Designing a minibinder against a Rhodococcus HNH endonuclease

A protein surface that mixes acidic side chains, amides, exposed backbone and small greasy patches poses an awkward chemical problem. A binder has to cover the nonpolar parts while giving new partners to the polar groups it strips of water. That was the problem at this site on an HNH endonuclease from Rhodococcus, whose sequence here may represent just one domain.

The target sequence: MSNRPIICSICLKALDSKLDEDGVTYIHGEQHGDLGHQPDPIEAPADWRGACDFCSTDQAAWELPAKTFTAINNHISAENWAACNTCAALIEKNQWNALVRRVKAQYLEKHPGLFPTDIAALETQLKTLYRDLRKNITGGMTPL

The starting minibinder, 92 residues long: MNYEVYKFENGKLRLLYSNAEPLLASVIVTRREIEKVLKYAKKVLEKSPIAYVRKYGRIIYFAKYKDAIYILASATDVSEEKAKRILRKFFQ

All structures and binding changes described here were predicted by a computational model, and none was observed in an experiment. Every substitution was made in the binder, and each candidate was compared with the parent sequence, the best design up to that point.

1. The first candidate was Lys36Gln/Lys55Arg. Lys36, in the binder's first helix, formed a salt bridge with target Glu79, while Lys55, in its third strand, hydrogen-bonded to the target backbone at Ala78 and Asn80. The modelled interaction got much weaker. Gln36 found no lasting partner, Arg55 kept only the Asn80 bond, and binder Asp77 lost its backbone bond to target Gln31, although binder Val44 reached target Thr70. Lost charge pairing and a poorer fit for arginine's broad tip could both have contributed.

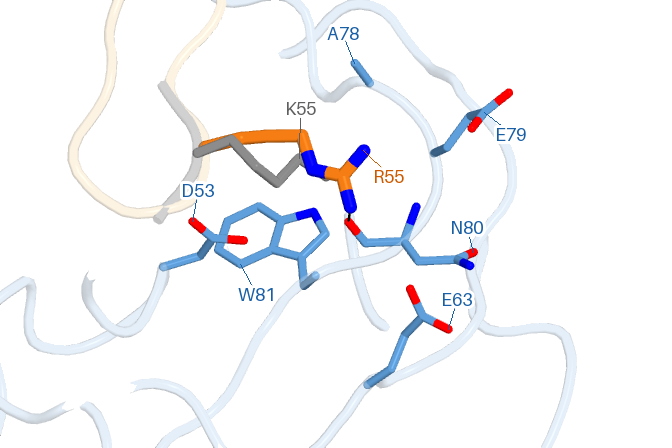
Lys55Arg is shown near target Asp53, Ala78, Glu79 and Asn80, with the old side chain gray, the new one orange and target residues blue, as in all the close-ups. These views use one predicted model apiece and draw its polar contacts as dashes; only those that persist from model to model count as bonds in the text.

2. Lys36Met/Arg54Glu changed the partner of target Glu79 again, along with a strand arginine that grazed target Asp53 and His75. This candidate scored below the parent sequence. Met36 lay against Glu79 without offering a charge, Glu54 made only glancing contacts, and the Asp77 bond again disappeared. Removing positive charges and adding a negative one probably suited this acidic area poorly.

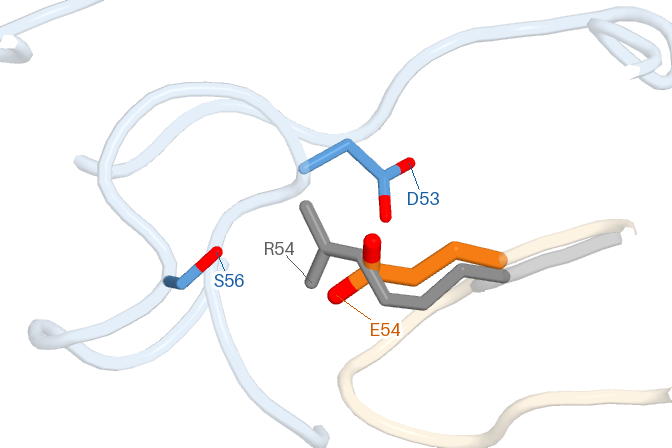
Arg54Glu is shown with target Asp53 and Ser56.

3. In Asn2Lys/Val44Asn, the outgoing Asn2 hydrogen-bonded to target Asp16 and Ser17, and Val44, in the first helix, rested on target Asn74. The result fell far below the parent sequence. The model could not place this binder reliably, so contacts offered no explanation. Lysine may have been too long for asparagine's close bonds, or position 44 may have needed a nonpolar surface.

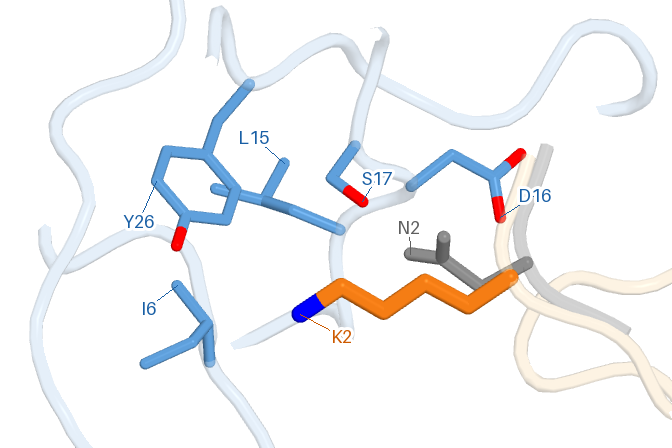
Asn2Lys, laid onto the parent's pose, is shown near target Asp16 and Ser17.

4. Next came Met1Gln/Lys82Gln. Binder Met1 leaned on target Asp16 and paired its backbone with Ser17, and Lys82, in the second helix, formed a salt bridge with target Glu30. The modelled interaction was essentially unchanged, and the parent sequence stayed. Gln1 kept the backbone bond and Gln82 hydrogen-bonded to Glu30, suggesting that neutral polar side chains were adequate substitutes.

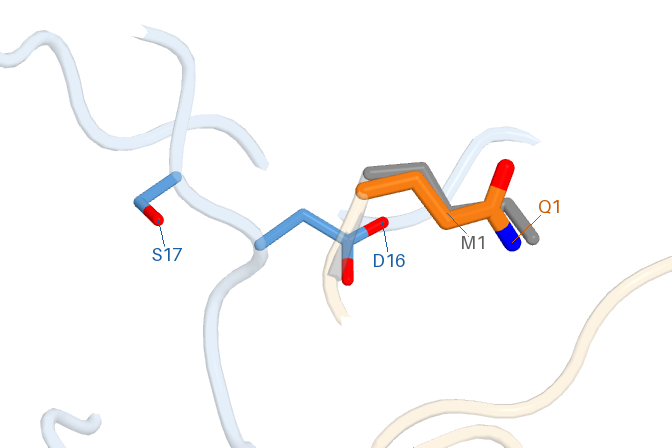
Met1Gln is shown with target Asp16 and Ser17.

5. Tyr52Phe/Lys82Glu reversed the charge facing target Glu30 and removed the hydroxyl from Tyr52, a strand residue that lay on target Asn74 and His75 and paired its backbone with Asn74 and Ile76. It scored about level with the parent sequence and was not adopted. Phe52 preserved those contacts, so the hydroxyl appeared dispensable. Glu82 disengaged, and the binder lost its Lys36 salt bridge and hydrogen bonds from Thr76 and Asp77. Why these losses cost so little was unclear.

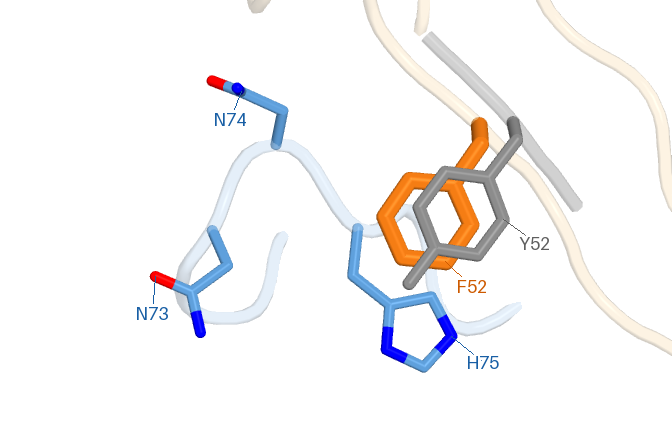
Tyr52Phe is shown with target Asn73, Asn74 and His75.

6. Asn2Asp/Ala51Leu altered the amide bonded to target Asp16 and Ser17, and enlarged a binder strand alanine that brushed target Asn74 and Ile76. The modelled interaction became far weaker. No dependable arrangement emerged, leaving the cause open. Aspartate might have been repelled by Asp16, and leucine might have crowded the strand pairing.

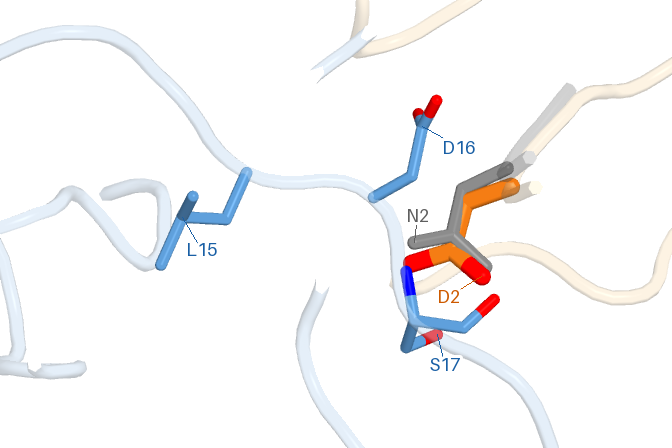
Asn2Asp, laid onto the parent's pose, is shown near target Leu15, Asp16 and Ser17.

7. Two loop positions changed in Pro22Ile/Gly57Gln. Pro22 had no regular target contact, and Gly57 just reached target Ala51. The candidate scored far below the parent sequence. New contacts did appear: Gln57 met target Lys13 and hydrogen-bonded to Ala14 and His32, while binder Leu23 settled on target Ser17 and Val24. However, binder Tyr56 lost its backbone bond with target Ala51, hinting that a side chain at 57 disturbed the loop.

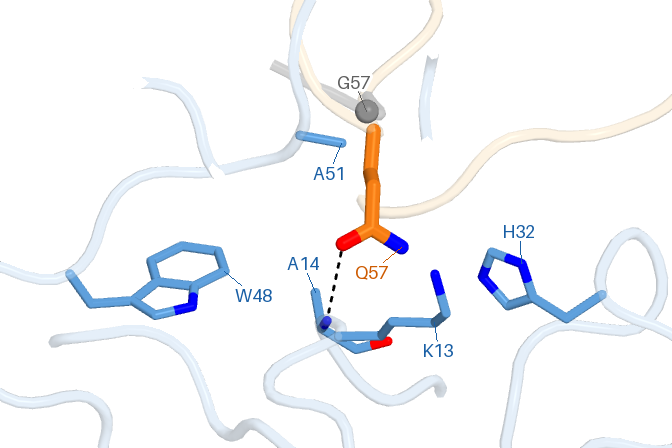
Gly57Gln is shown with target Lys13, Ala14, His32, Trp48 and Ala51.

8. Ala25Glu/Gly57Ser put a smaller side chain on the glycine beside target Ala51 and charged a loop alanine that had no consistent partner. Here the modelled interaction weakened. Glu25 reached target Met1 and Asn3, and Ser57 skimmed target Trp48, Gly50 and Ala51, but the Tyr56 bond to Ala51 was again missing. Even serine may have been too much for this loop.

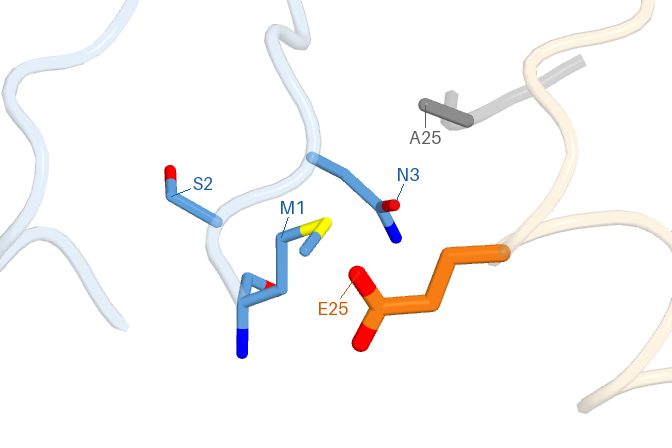
Ala25Glu is shown near target Met1, Ser2 and Asn3, with the old binder laid onto the new pose.

9. Ile50Val/Gly57Asp shortened a strand residue in light contact with target Asn74 and replaced the glycine next to target Ala51. It came in far below the parent sequence. Val50 gained a backbone hydrogen bond to Asn74 and Asp57 barely reached Ala51, while the Tyr56 bond to Ala51 broke once more. That recurring loss suggested a need for glycine's small size or backbone freedom.

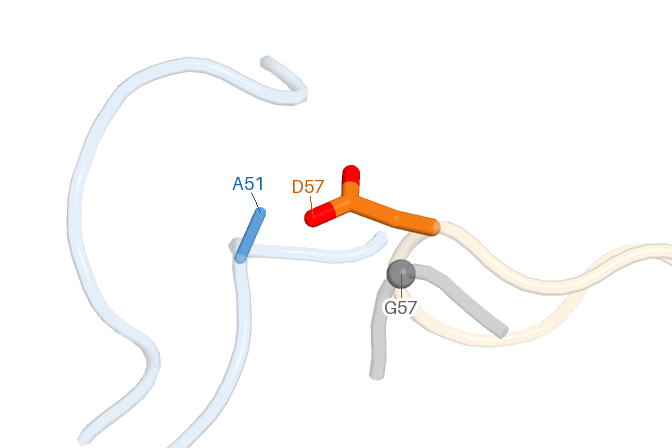
Gly57Asp is shown with target Ala51.

10. Pro22Asn/Val44Ile changed the unengaged loop proline and added a carbon to the helix valine resting on target Asn74. The modelled interaction got stronger, and this candidate became the parent sequence. Asn22 remained free of the target, whereas Ile44 now spanned target Thr70, Asn74 and Ile76. Fuller coverage of that patch was the likeliest reason, though an effect of Asn22 on its loop could not be excluded.

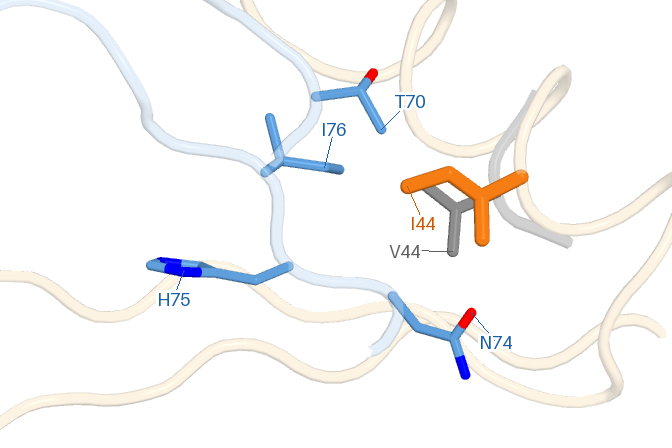
Val44Ile is shown with target Thr70, Asn74, His75 and Ile76.

11. Val37Ala/Val53Leu concerned two valines that pressed on target Ile76, one from the first helix and one from the third strand. The candidate scored far below its parent. Ala37 hardly reached Ile76, while Leu53 touched both Ile76 and Ala78, and binder Val27 met target Trp48. Alanine probably left a gap in the nonpolar packing, and leucine may have suited the strand less well than beta-branched valine.

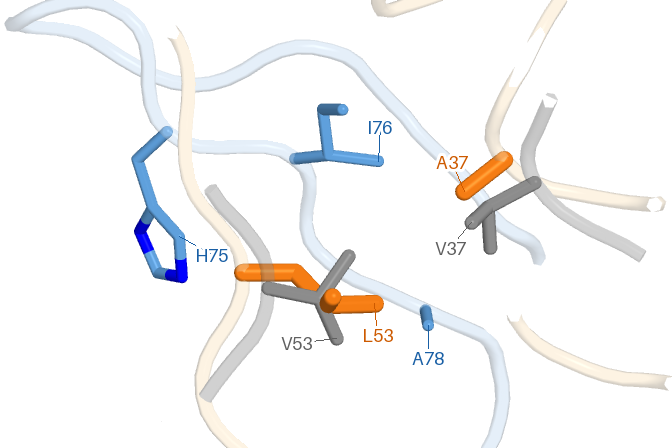
Val53Leu and Val37Ala are shown with target His75, Ile76 and Ala78.

12. Tyr56His/Lys82Glu reversed the lysine paired with target Glu30 and replaced loop residue Tyr56, which covered target Gly50, Ala60, Ala82 and Leu144 and bonded through its backbone to Ala51 and Asp53. A weaker modelled interaction followed. His56 retained only Ala82 and the Asp53 bond, Glu82 disengaged, and binder Asn2 lost its bond to target Asp16. Since Lys82Glu had been tolerated in candidate 5, the smaller, more polar histidine was the likelier cause.

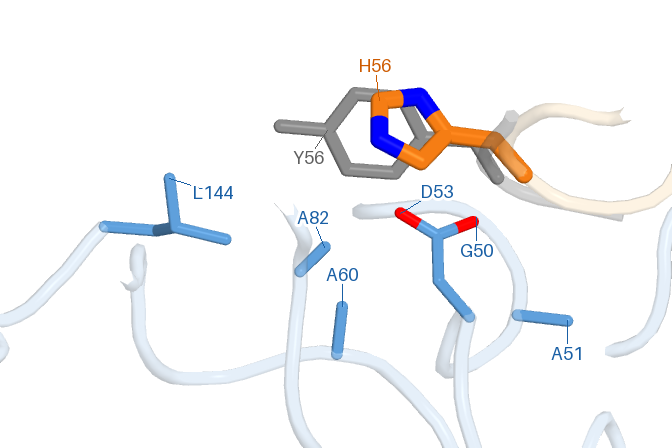
Tyr56His is shown with target Gly50, Ala51, Asp53, Ala60, Ala82 and Leu144.

13. Ser48Val/Gly57Leu removed a loop serine's hydrogen bond to target Asn74 and added bulk at the glycine beside target Ala51. This pair scored far below the parent sequence. The binder's position became too uncertain to read contacts from, but the result matched the other replacements of Gly57.

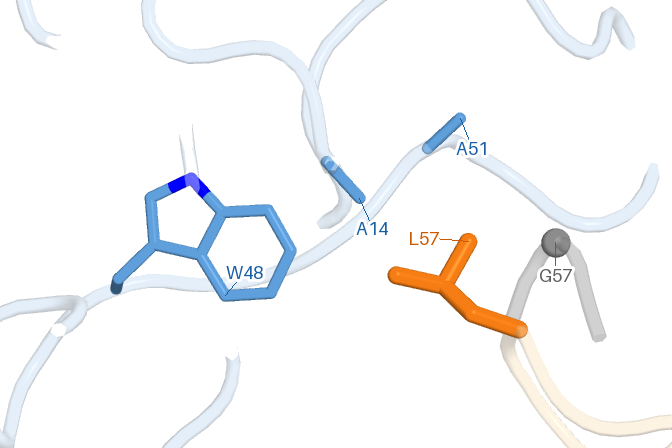
Gly57Leu is shown with target Ala14, Trp48 and Ala51.

14. Ser26Arg/Tyr56Met lengthened a loop serine that brushed target Pro5 and replaced the tyrosine covering target Gly50, Ala60, Ala82 and Leu144. It scored above the parent sequence and took its place. Arg26 lay against target Asn3. Met56 gave up Leu144 but kept the other packing and both backbone bonds, while binder Thr76 lost its hydrogen bond to target Asp16. Flexible, nonpolar methionine plausibly fitted these small residues well, although the gain could have come from either substitution.

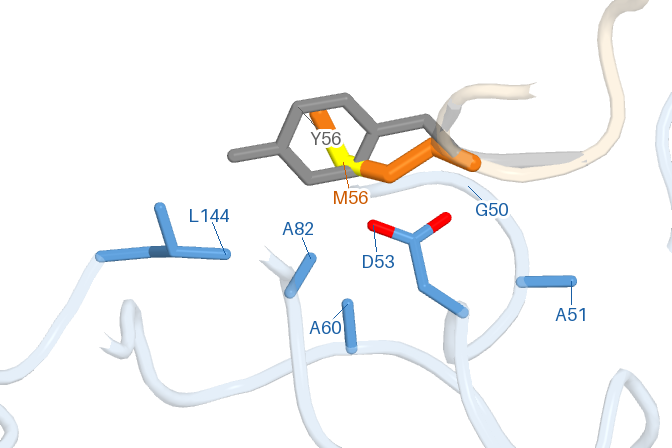
Tyr56Met is shown with target Gly50, Ala51, Asp53, Ala60, Ala82 and Leu144.

15. In Glu21Pro/Ser48Ala, the original loop glutamate grazed target Ser17 and the serine hydrogen-bonded to target Asn74. The modelled interaction held roughly steady, so the parent sequence remained. Pro21 and Ala48 each touched the same partner lightly. The serine's bond seemed expendable, which pointed toward Leu57, or valine's bulk, in candidate 13.

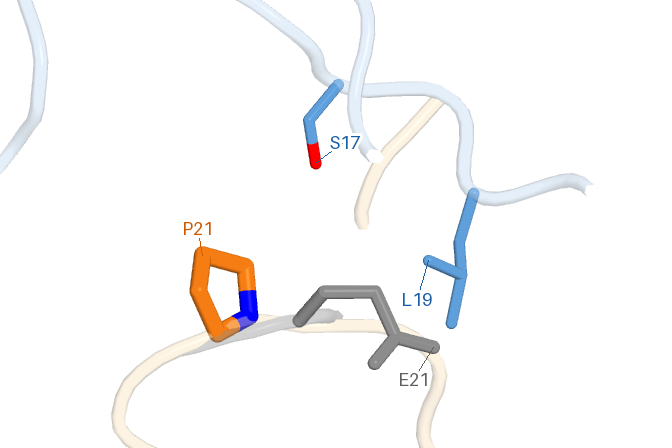
Glu21Pro is shown with target Ser17 and Leu19.

16. Tyr40His/Ile44Val altered neighbors on the first helix: Tyr40 lay on target Thr68 and Ile76, and Ile44 covered Thr70, Asn74 and Ile76. The candidate landed below the parent sequence. His40 kept both partners, but Val44 retreated to Asn74 alone, and binder Phe62 lost contact with Ile76. Thinner nonpolar cover over Ile76 was a reasonable explanation, consistent with candidate 10.

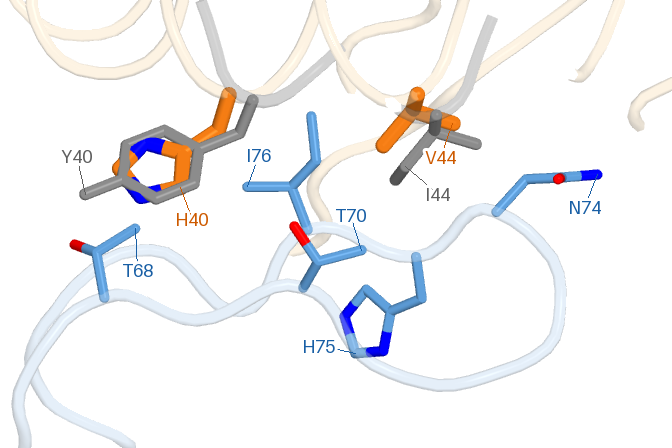
Tyr40His and Ile44Val are shown with target Thr68, Thr70, Asn74, His75 and Ile76.

17. Ala41Ile/Asp77Gly enlarged a helix alanine that just touched target Ile76 and removed a loop side chain in faint contact with target Gln31. The modelled interaction got far weaker. With no trustworthy placement, the cause was uncertain. Isoleucine may have overfilled the space by Ile76, or glycine may have loosened the loop.

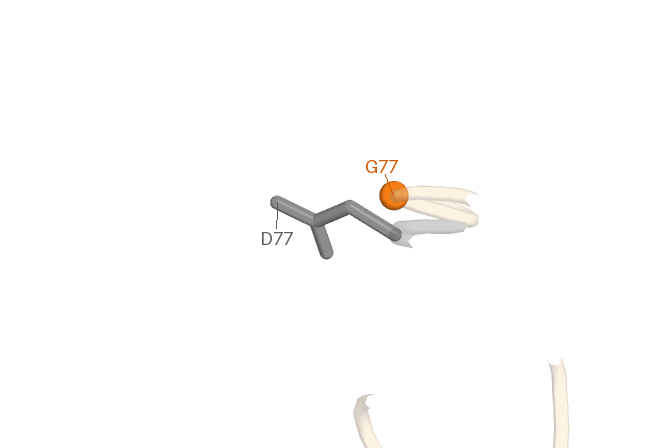
Asp77Gly is shown laid onto the parent's pose, with no target residue close enough to draw.

18. Lys55Glu/Phe62Gln changed two strand residues. In this parent, Lys55 formed a salt bridge with target Asp53 and bonded to the backbone of Ala78 and Asn80, while Phe62 rested on target Ile76. The candidate scored far below the parent sequence. The model settled on no clear binding arrangement. Glutamate would be expected to repel Asp53 and could not donate lysine's hydrogen bonds, and glutamine would cover Ile76 poorly.

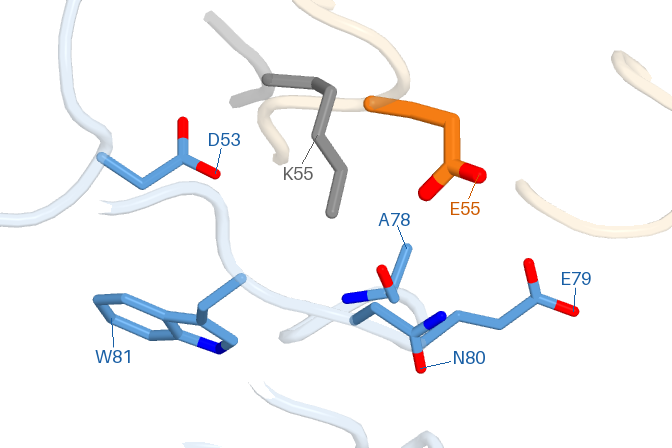
Lys55Glu, laid onto the parent's pose, is shown near target Asp53, Ala78, Glu79, Asn80 and Trp81.

The best design overall was candidate 14, carrying Pro22Asn/Ser26Arg/Val44Ile/Tyr56Met. It scored far above the starting minibinder, and its interface was predicted with confidence.

Its sequence: MNYEVYKFENGKLRLLYSNAENLLARVIVTRREIEKVLKYAKKILEKSPIAYVRKMGRIIYFAKYKDAIYILASATDVSEEKAKRILRKFFQ

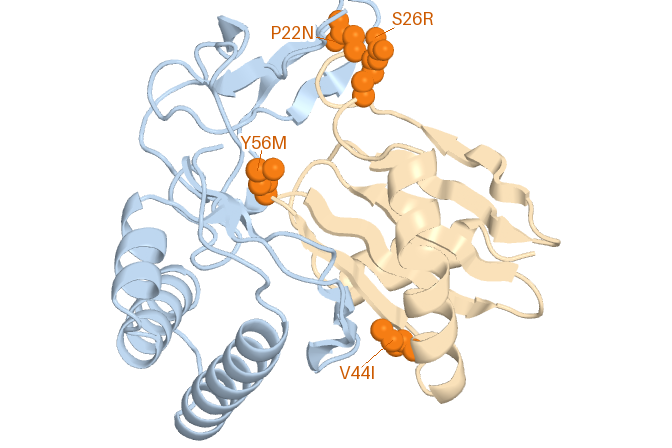
The whole final complex is shown with the target pale blue, the binder pale orange and the side chains that differ from the start as orange spheres.

Because substitutions came in pairs, the lessons for individual positions remained inferences. The predictions favored a binder that paired its backbone with target Asn74 and Ile76 through position 52, where tyrosine or phenylalanine served. Around target Ile76 they favored closely fitted, largely nonpolar side chains: binder Val37, Tyr40, Ile44, Val53 and Phe62, with the small Ala41 beside them. Candidates that shrank this cluster, made it more polar or added bulk at position 41 scored lower.

Beyond that cluster, the predictions favored methionine or tyrosine at binder position 56, over target Gly50, Ala60 and Ala82, followed by glycine at 57, apparently to preserve the backbone bond to target Ala51. They also favored Lys55 between target Asp53 and the backbone of Ala78 and Asn80, Asn2 at target Ser17 and, less certainly, Lys36 facing target Glu79 and Arg26 against target Asn3. Binder positions 1, 21, 48 and 82 looked more forgiving. The things to avoid were a side chain at 57, acids near target Asp16 or Asp53, and new outlying contacts gained at the expense of backbone pairing.